Designing a minibinder for an Empedobacter lipocalin-like protein

The target is a lipocalin-like domain-containing protein from Empedobacter, possibly represented here by just one domain.

Target sequence: MKKLLLFATLSATTFFASCNNDDDSNVESHEELLIGKWQIKNSGYYLNGKEIIEEYNECDSKTSITFNKNFTYYNDFYEGGGNDPCYHSPSEGKWSLKNKQITLTENNTNDTEIENIEILTKNSLRISFGDEDGFFINYTK

The binder is a helical miniprotein of 76 residues, starting from this sequence: MTPAERVAEARELLRRARAIPPSTRKLLAIPMLVQIYQRIIDEDEDAEGEDAFTPEQRAELEQFLRDLRELAAAAR

Computed backbone of the complex, before any changes:
Amino acid sequence: MKKLLLFATLSATTFFASCNNDDDSNVESHEELLIGKWQIKNSGYYLNGKEIIEEYNECDSKTSITFNKNFTYYNDFYEGGGNDPCYHSPSEGKWSLKNKQITLTENNTNDTEIENIEILTKNSLRISFGDEDGFFINYTK
Amino acid sequence: MTPAERVAEARELLRRARAIPPSTRKLLAIPMLVQIYQRIIDEDEDAEGEDAFTPEQRAELEQFLRDLRELAAAAR
Repeated sequence: MKKLLLFATLSATTFFASCNNDDDSNVESHEELLIGKWQIKNSGYYLNGKEIIEEYNECDSKTSITFNKNFTYYNDFYEGGGNDPCYHSPSEGKWSLKNKQITLTENNTNDTEIENIEILTKNSLRISFGDEDGFFINYTK
Repeated sequence: MTPAERVAEARELLRRARAIPPSTRKLLAIPMLVQIYQRIIDEDEDAEGEDAFTPEQRAELEQFLRDLRELAAAAR
């Protein structure tokens, strides 16, 4: 009757619990946080150790990006305003996430772009586009 | 920030903007810079004395804005 040893082999359950998102969670946790619609807030750059942030005008402020559970994205992009028309130039494609880097692959063109996650919380996303002294965009959810 | 420092900043920002791969990201970052520097140039019309751009500095900033707009148009 060594059935008790086999019953104690809920080790598969323990193994999965040990491999749950909390231990290896940075990837899945960031994926879960990233899913949803992010409204553009402001953007900026670093210069000489200073962070400079600029608020978008009324036209640019309409921009949002949505990351879907099925790994598609929709970038509802607006730019212009002031004395210019408000241009609407949406794009869409597939996203993936590895080591705080979002890879976007646009449909039709297959152009691939990498965005670095600087900040990601339940309601805040900061993306950069190069080295750490580059430009960044802040979104809110 | 002094007028000379503003021009030096514009030169560096243009260098950085050209280094970013063409993309929607480039388009997003470039509109922000255009908004900042267009406002700086517009405000110079009310500036006096040492706070005003020289004609050469203003021309360089106007060229910077044209260069940014060309980069944005190419990315569309």

The site lies mostly on the target's β-strands and nearby loops, where aromatic residues such as Y45, F77, F129 and F135 mingle with acidic ones such as E54, E79 and E113. All structures and binding outcomes here are computed, not measured. Each variant makes replacements in the best design so far and is compared with it.

1. Binder A17, in helix 1, rests against the target's F135. True or false: A17N would boost predicted affinity? False; it falls sharply, and no reliable complex emerges. Asparagine is larger and more polar than alanine, and probably fits poorly beside the aromatic ring.

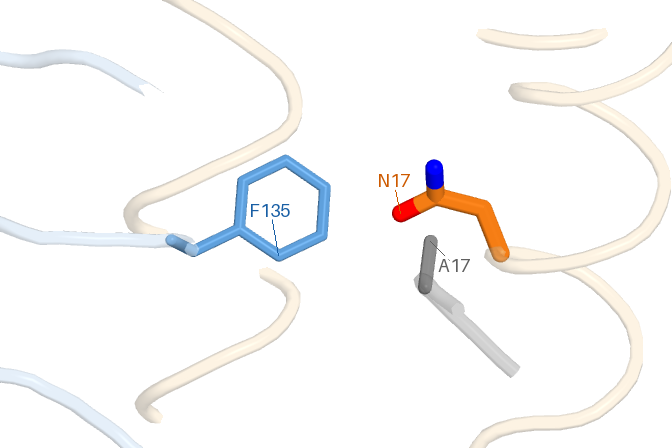
Binder A17N beside target F135, with the old side chain gray, the new one orange and target residues blue. In every panel, a dashed line is a polar contact in that particular model; some don't hold up in repeat predictions, and the text doesn't count them.

2. Binder R16, also in helix 1, hydrogen-bonds to the backbone of the target's Y46 and D133 and leans on D133 and F135. Following R16Y, how does modelled binding compare? It is worse. Tyrosine keeps the F135 contact but makes neither backbone bond, which likely explains the decline. Binder M32 also slips away from the target's G44 and Y45.

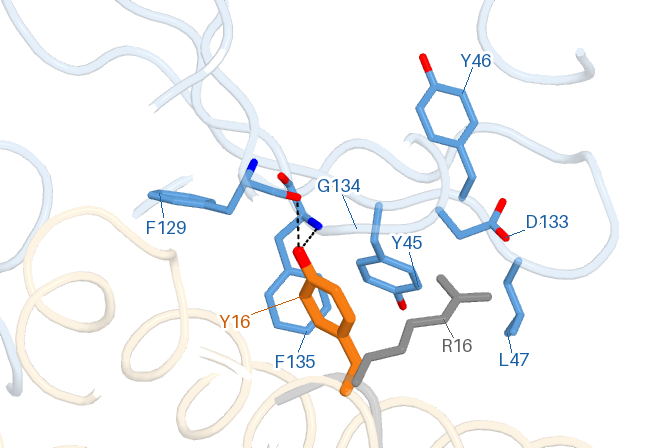
Binder R16Y with target Y46, D133, F135 and their neighbors.

3. Should we expect R16Q, at the same backbone-binding position, to leave binding intact or change it? The prediction changes greatly, for the worse, with no dependable placement of the binder. Glutamine can donate hydrogen bonds, but it is shorter and uncharged, and may not reach arginine's partners.

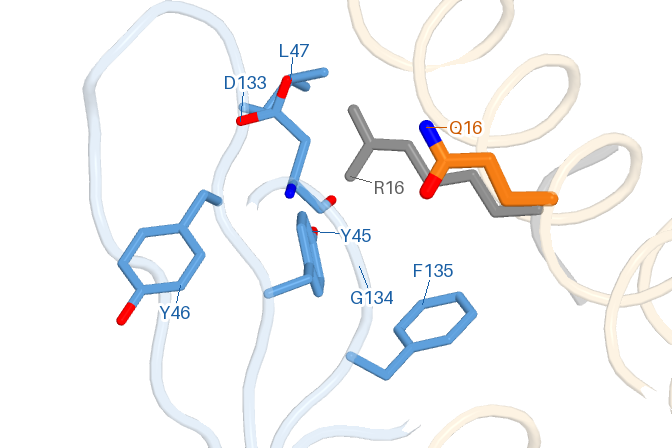
Binder R16Q laid onto the earlier design's pose, near target Y46, D133 and F135.

4. Binder Q35, in helix 2, hydrogen-bonds to the target's E54 and the backbone of E55. If the binder carried Q35I, would predicted binding get stronger? No, it would weaken severely, leaving the binder's position uncertain. Isoleucine's side chain cannot form hydrogen bonds and presumably ill suits this polar patch.

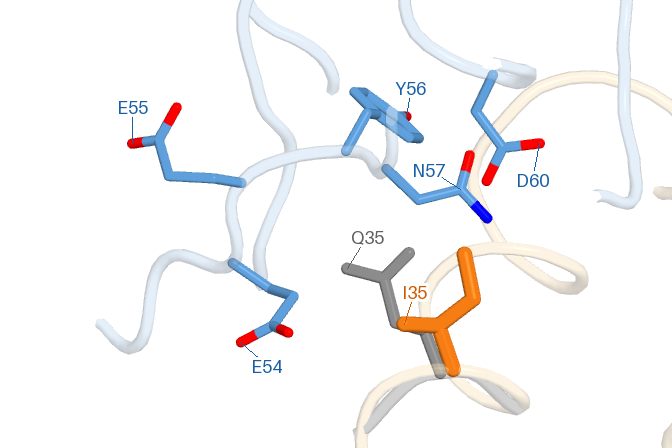
Binder Q35I laid onto the earlier design's pose, near target E54, E55, N57 and D60.

5. Binder L13, in helix 1, lies against the target's Y45 and F135, while binder R25, in helix 2, only grazes E113, E115 and F129. Is L13I/R25F a predicted gain, loss or wash? A large loss, without a trustworthy model of the complex. Isoleucine's branching could spoil the fit, or phenylalanine could crowd the site, but the pair cannot be separated.

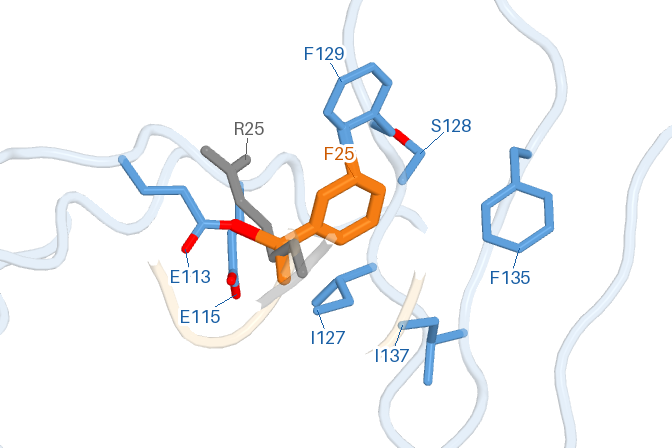
Binder R25F among target residues including E113, E115 and F129.

6. Back at binder R16, which bonds to the target's backbone, does R16I hurt or help predicted binding? It hurts badly, and the binder finds no convincing position. A hydrophobic side chain might suit the target's F135, but this short, branched one cannot supply arginine's hydrogen bonds.

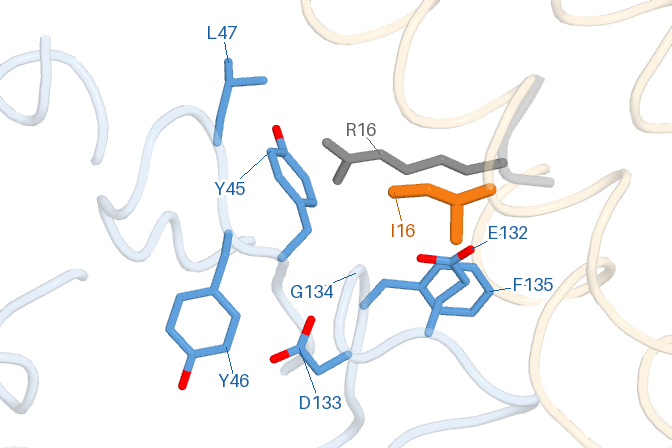
Binder R16I with target Y46, D133, F135 and nearby residues.

7. Binder L13 touches both Y45 and F135 of the target. True or false: L13R would raise computed affinity? False; it goes down. Arginine keeps F135 and forms a salt bridge with the target's D133, but gives up Y45, and binder R16 loses its backbone bonds. The new charge pair apparently fails to repay that disruption.

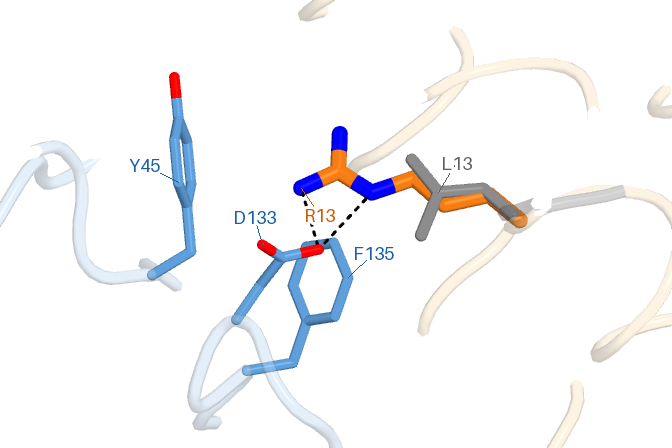
Binder L13R, with the old binder laid onto the new pose, beside target Y45, D133 and F135.

8. Binder I36, in helix 2, sits against the target's E54. How does modelled binding compare after I36Y? It is far worse, and no credible complex is found. A broad, rigid ring may be hard to accommodate near the target's Y45 and E54.

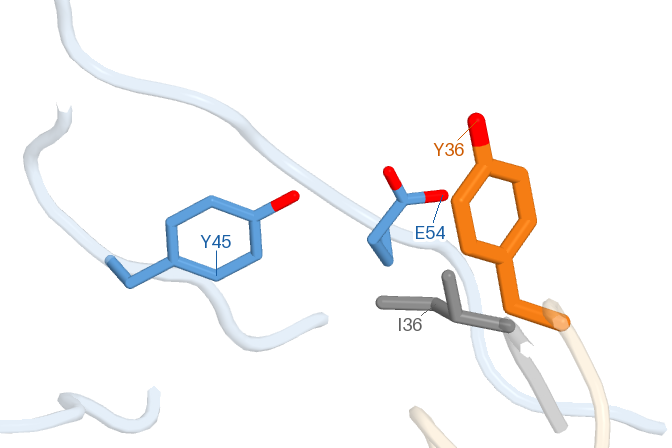
Binder I36Y beside target Y45 and E54.

9. Binder R25 makes only glancing contact with the target's E113, E115 and F129. Should we expect R25H to preserve binding or alter it? Predicted binding stays about the same. Histidine settles against the target's I127, F129 and I137, while binder R16 loses its bond to the D133 backbone. Arginine seems dispensable at position 25, but R25H is not carried forward.

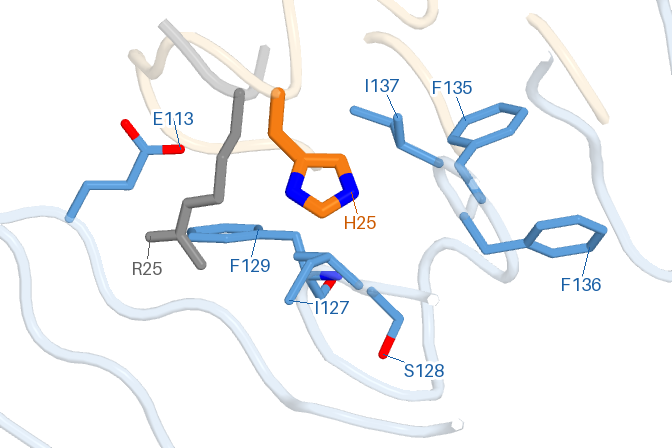
Binder R25H with target residues including I127, F129 and I137.

10. Binder I36 still adjoins the target's E54. Would I36E make predicted binding stronger? No, it would become much weaker, with no reliable arrangement of the two proteins. Repulsion between neighboring carboxylates is the likely cause.

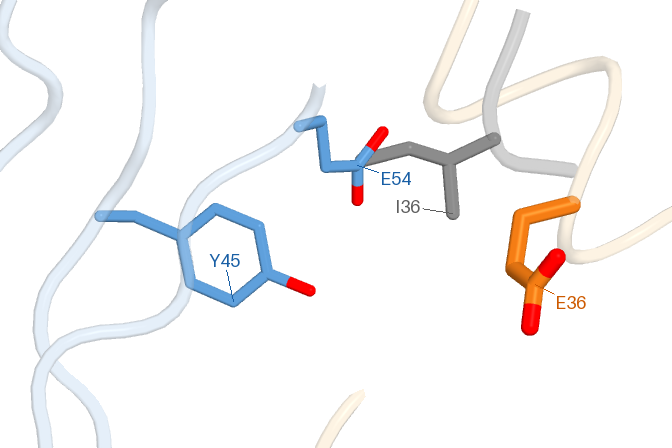
Binder I36E next to target Y45 and E54.

11. Consider binder R16 again, with its bonds to the target's Y46 and D133 backbone. Is R16K a gain, loss or wash in the prediction? A heavy loss, and the binding mode is unresolved. Lysine retains the positive charge, so charge alone seems insufficient. With tyrosine, glutamine and isoleucine also worse, the site probably needs arginine's reach and flat, hydrogen-donating guanidinium group.

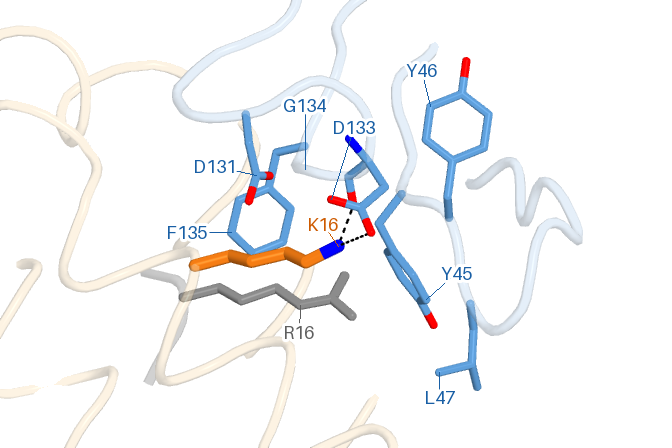
Binder R16K near target Y46, D131, D133 and F135.

12. Does I36R, replacing the isoleucine that rests on the target's E54, hurt or help modelled binding? It helps. Arginine keeps that contact, adds a salt bridge to E54 and hydrogen-bonds to the target's Y45. A flexible, positive side chain appears to complement a spot that disfavored glutamate and tyrosine. I36R is carried forward.

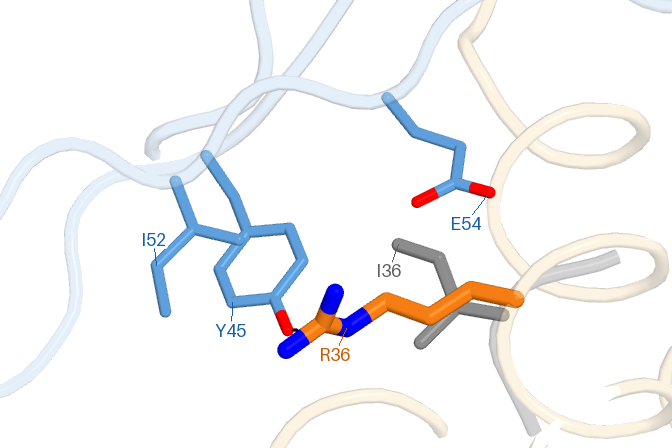
Binder I36R with target Y45, I52 and E54.

13. Binder L27, in helix 2, contacts the target's E113 and F129, and binder R36 now bonds to Y45 and E54. True or false: L27A/R36F would improve predicted affinity? False; it drops steeply. Alanine merely brushes the target's F77, and phenylalanine touches E54 but loses arginine's polar bonds. Either could be responsible, although the result echoes the earlier ring at position 36.

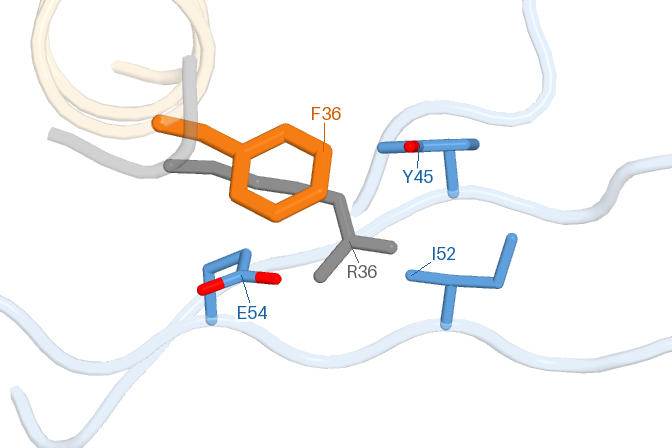
Binder R36F with target Y45, I52 and E54.

14. Binder M32, in helix 2, spreads across the target's S43, G44, Y45, E54 and Y56. Following M32N, how does computed binding compare? It is worse. Asparagine hydrogen-bonds to the target's S43 and E54 backbone but no longer covers G44 or Y45. Methionine's long, pliable, nonpolar chain seems worth more here than the added bonds.

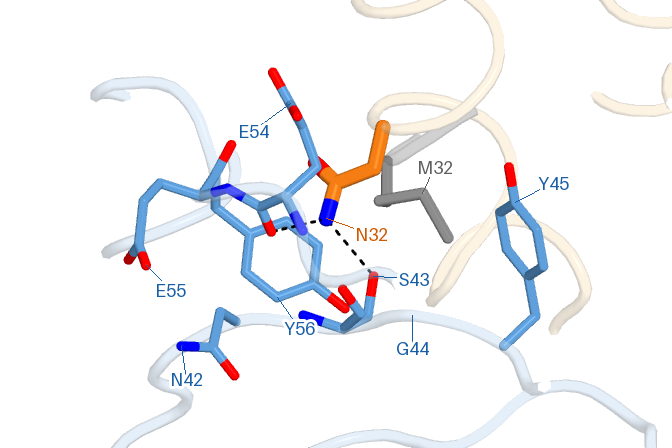
Binder M32N over target S43, G44, Y45, E54 and Y56.

15. Binder Q35 now lies along the target's Y56 and N57, bonding to the N57 backbone. Should we expect Q35D to leave binding unchanged? No, the prediction is much worse. Aspartate hydrogen-bonds to N57 but brings negative charge close to the target's D60, probably causing repulsion. Together with Q35I, this suggests that a neutral polar side chain fits here.

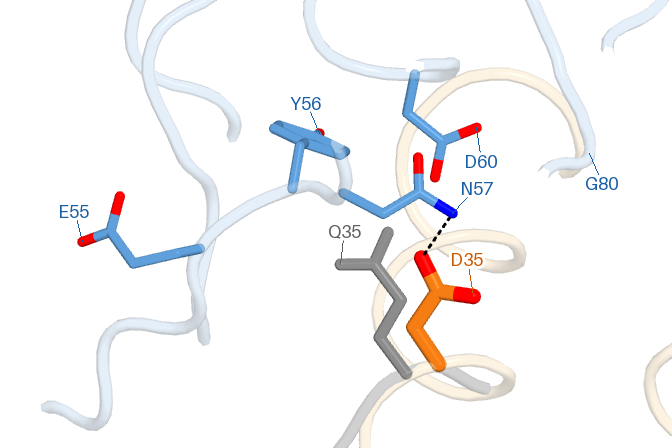
Binder Q35D near target Y56, N57 and D60.

16. Binder A72, in helix 3, scarcely reaches the target's E79. With A72Y, would modelled binding get stronger? Yes, it would. Tyrosine lies against E79 and hydrogen-bonds to it, and binder R76 also leans on that glutamate. The longer side chain seems to span a gap that alanine left open. A72Y is kept.

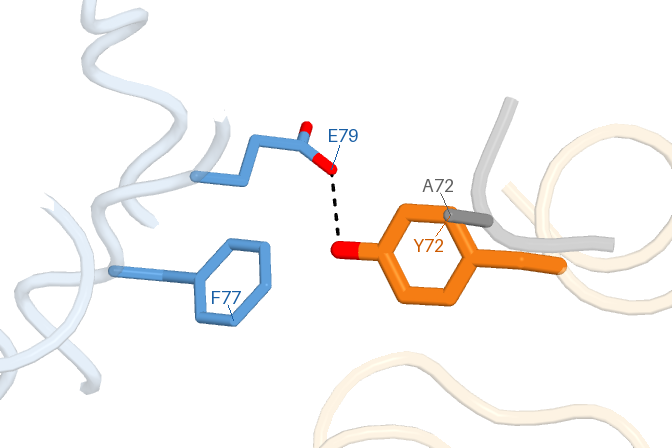
Binder A72Y beside target F77 and E79.

17. In the current model, binder R25 contacts the target's I65, N75 and L104, forms a salt bridge with E115 and hydrogen-bonds to Y139. Is R25A a predicted gain, loss or wash? A gain. Alanine gives up those contacts and rests on the target's F129, while binder T24 gains hydrogen bonds to E113 and binder L27 meets F77. Removing the long side chain may let this end of helix 2 seat better, consistent with histidine's earlier hint that arginine is dispensable. R25A is kept.

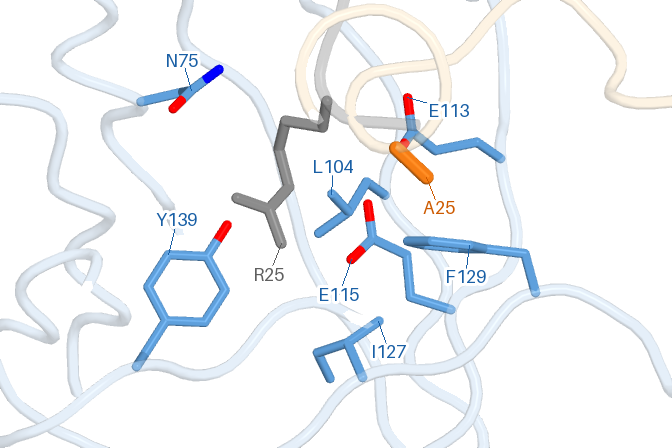
Binder R25A among target N75, E113, E115, F129 and Y139.

18. Binder A19, in helix 1, has no lasting target contact, and binder P31, in helix 2, just skims the target's D60. Does A19E/P31A hurt or help predicted binding? It helps. E19 makes no lasting contact either, and A31 only brushes the target's Y56 and D60, so their contacts do not explain the gain. Elsewhere, binder T24 gains the target's N75 and F77 as partners, and binder L28 rests on Y56. Removing proline may relax helix 2, but neither replacement is tested alone. Both are carried forward.

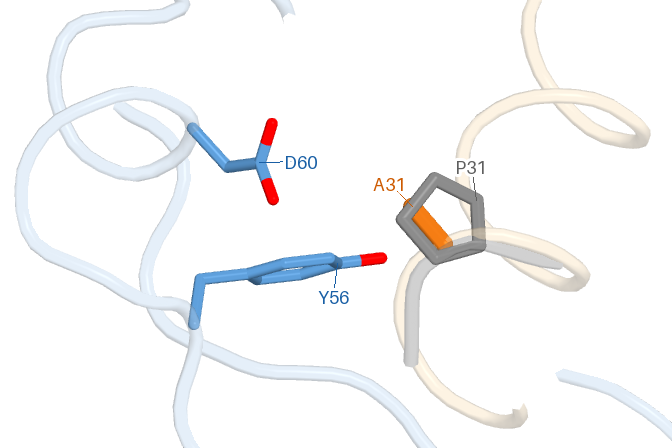
Binder P31A near target Y56 and D60.

19. Binder E9, in helix 1, hydrogen-bonds to the target's Y45 and lies against Y45 and L47. True or false: E9A would boost predicted affinity? False; it falls sharply. Alanine loses Y45 and hardly reaches L47, and binder M32 loses contact with the target's G44. Glutamate probably anchors this end of helix 1 through both its length and its hydrogen bond.

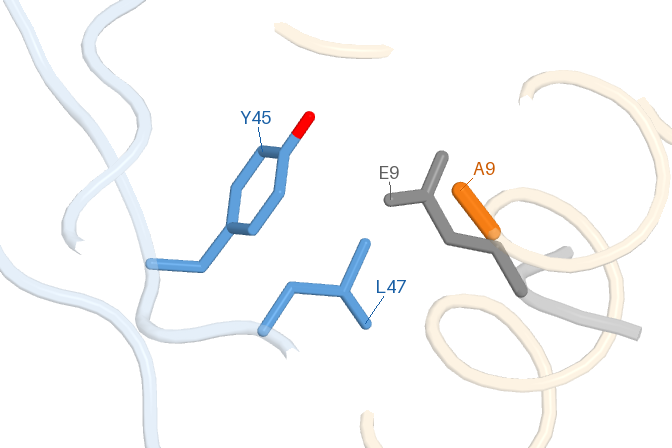
Binder E9A beside target Y45 and L47.

The best design overall is variant 18, which carries A19E/R25A/P31A/I36R/A72Y. It is predicted to bind far better than the starting design, and its interface is modelled with confidence.

Final sequence: MTPAERVAEARELLRRAREIPPSTAKLLAIAMLVQRYQRIIDEDEDAEGEDAFTPEQRAELEQFLRDLRELYAAAR

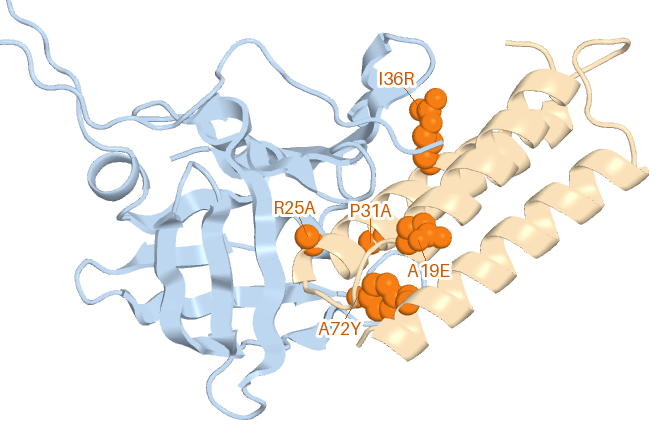
The whole final complex, with the target pale blue, the binder pale orange and side chains that differ from the start as orange spheres.

The predictions favor a nonpolar center on the binder: L13, I20, A29, M32 and L33 cover the target's Y45, F129 and F135, while L27 and L28 meet its F77. Of these, positions 13 and 32 are tested singly, and both prefer their hydrophobic residues to the polar alternatives tried. Alanine is favored over asparagine at binder position 17 and over arginine at 25.

Around that center, the predictions favor polar side chains with the right reach. Binder E9 bonds to the target's Y45, R16 to its Y46 backbone, and the neutral Q35 to its N57 backbone and D60. Binder R36 pairs with the target's E54 while bonding to Y45, and binder Y72 bonds to E79. Binder R39 and R76 add salt bridges to those same glutamates, though neither is varied.

The predictions argue against acidic residues at binder positions 35 and 36, aromatic rings at 36, isoleucine at 35, trimming E9 to alanine, and replacing R16, even with lysine. They also caution against buying a new hydrogen bond or salt bridge at the cost of nonpolar contact with the target's Y45.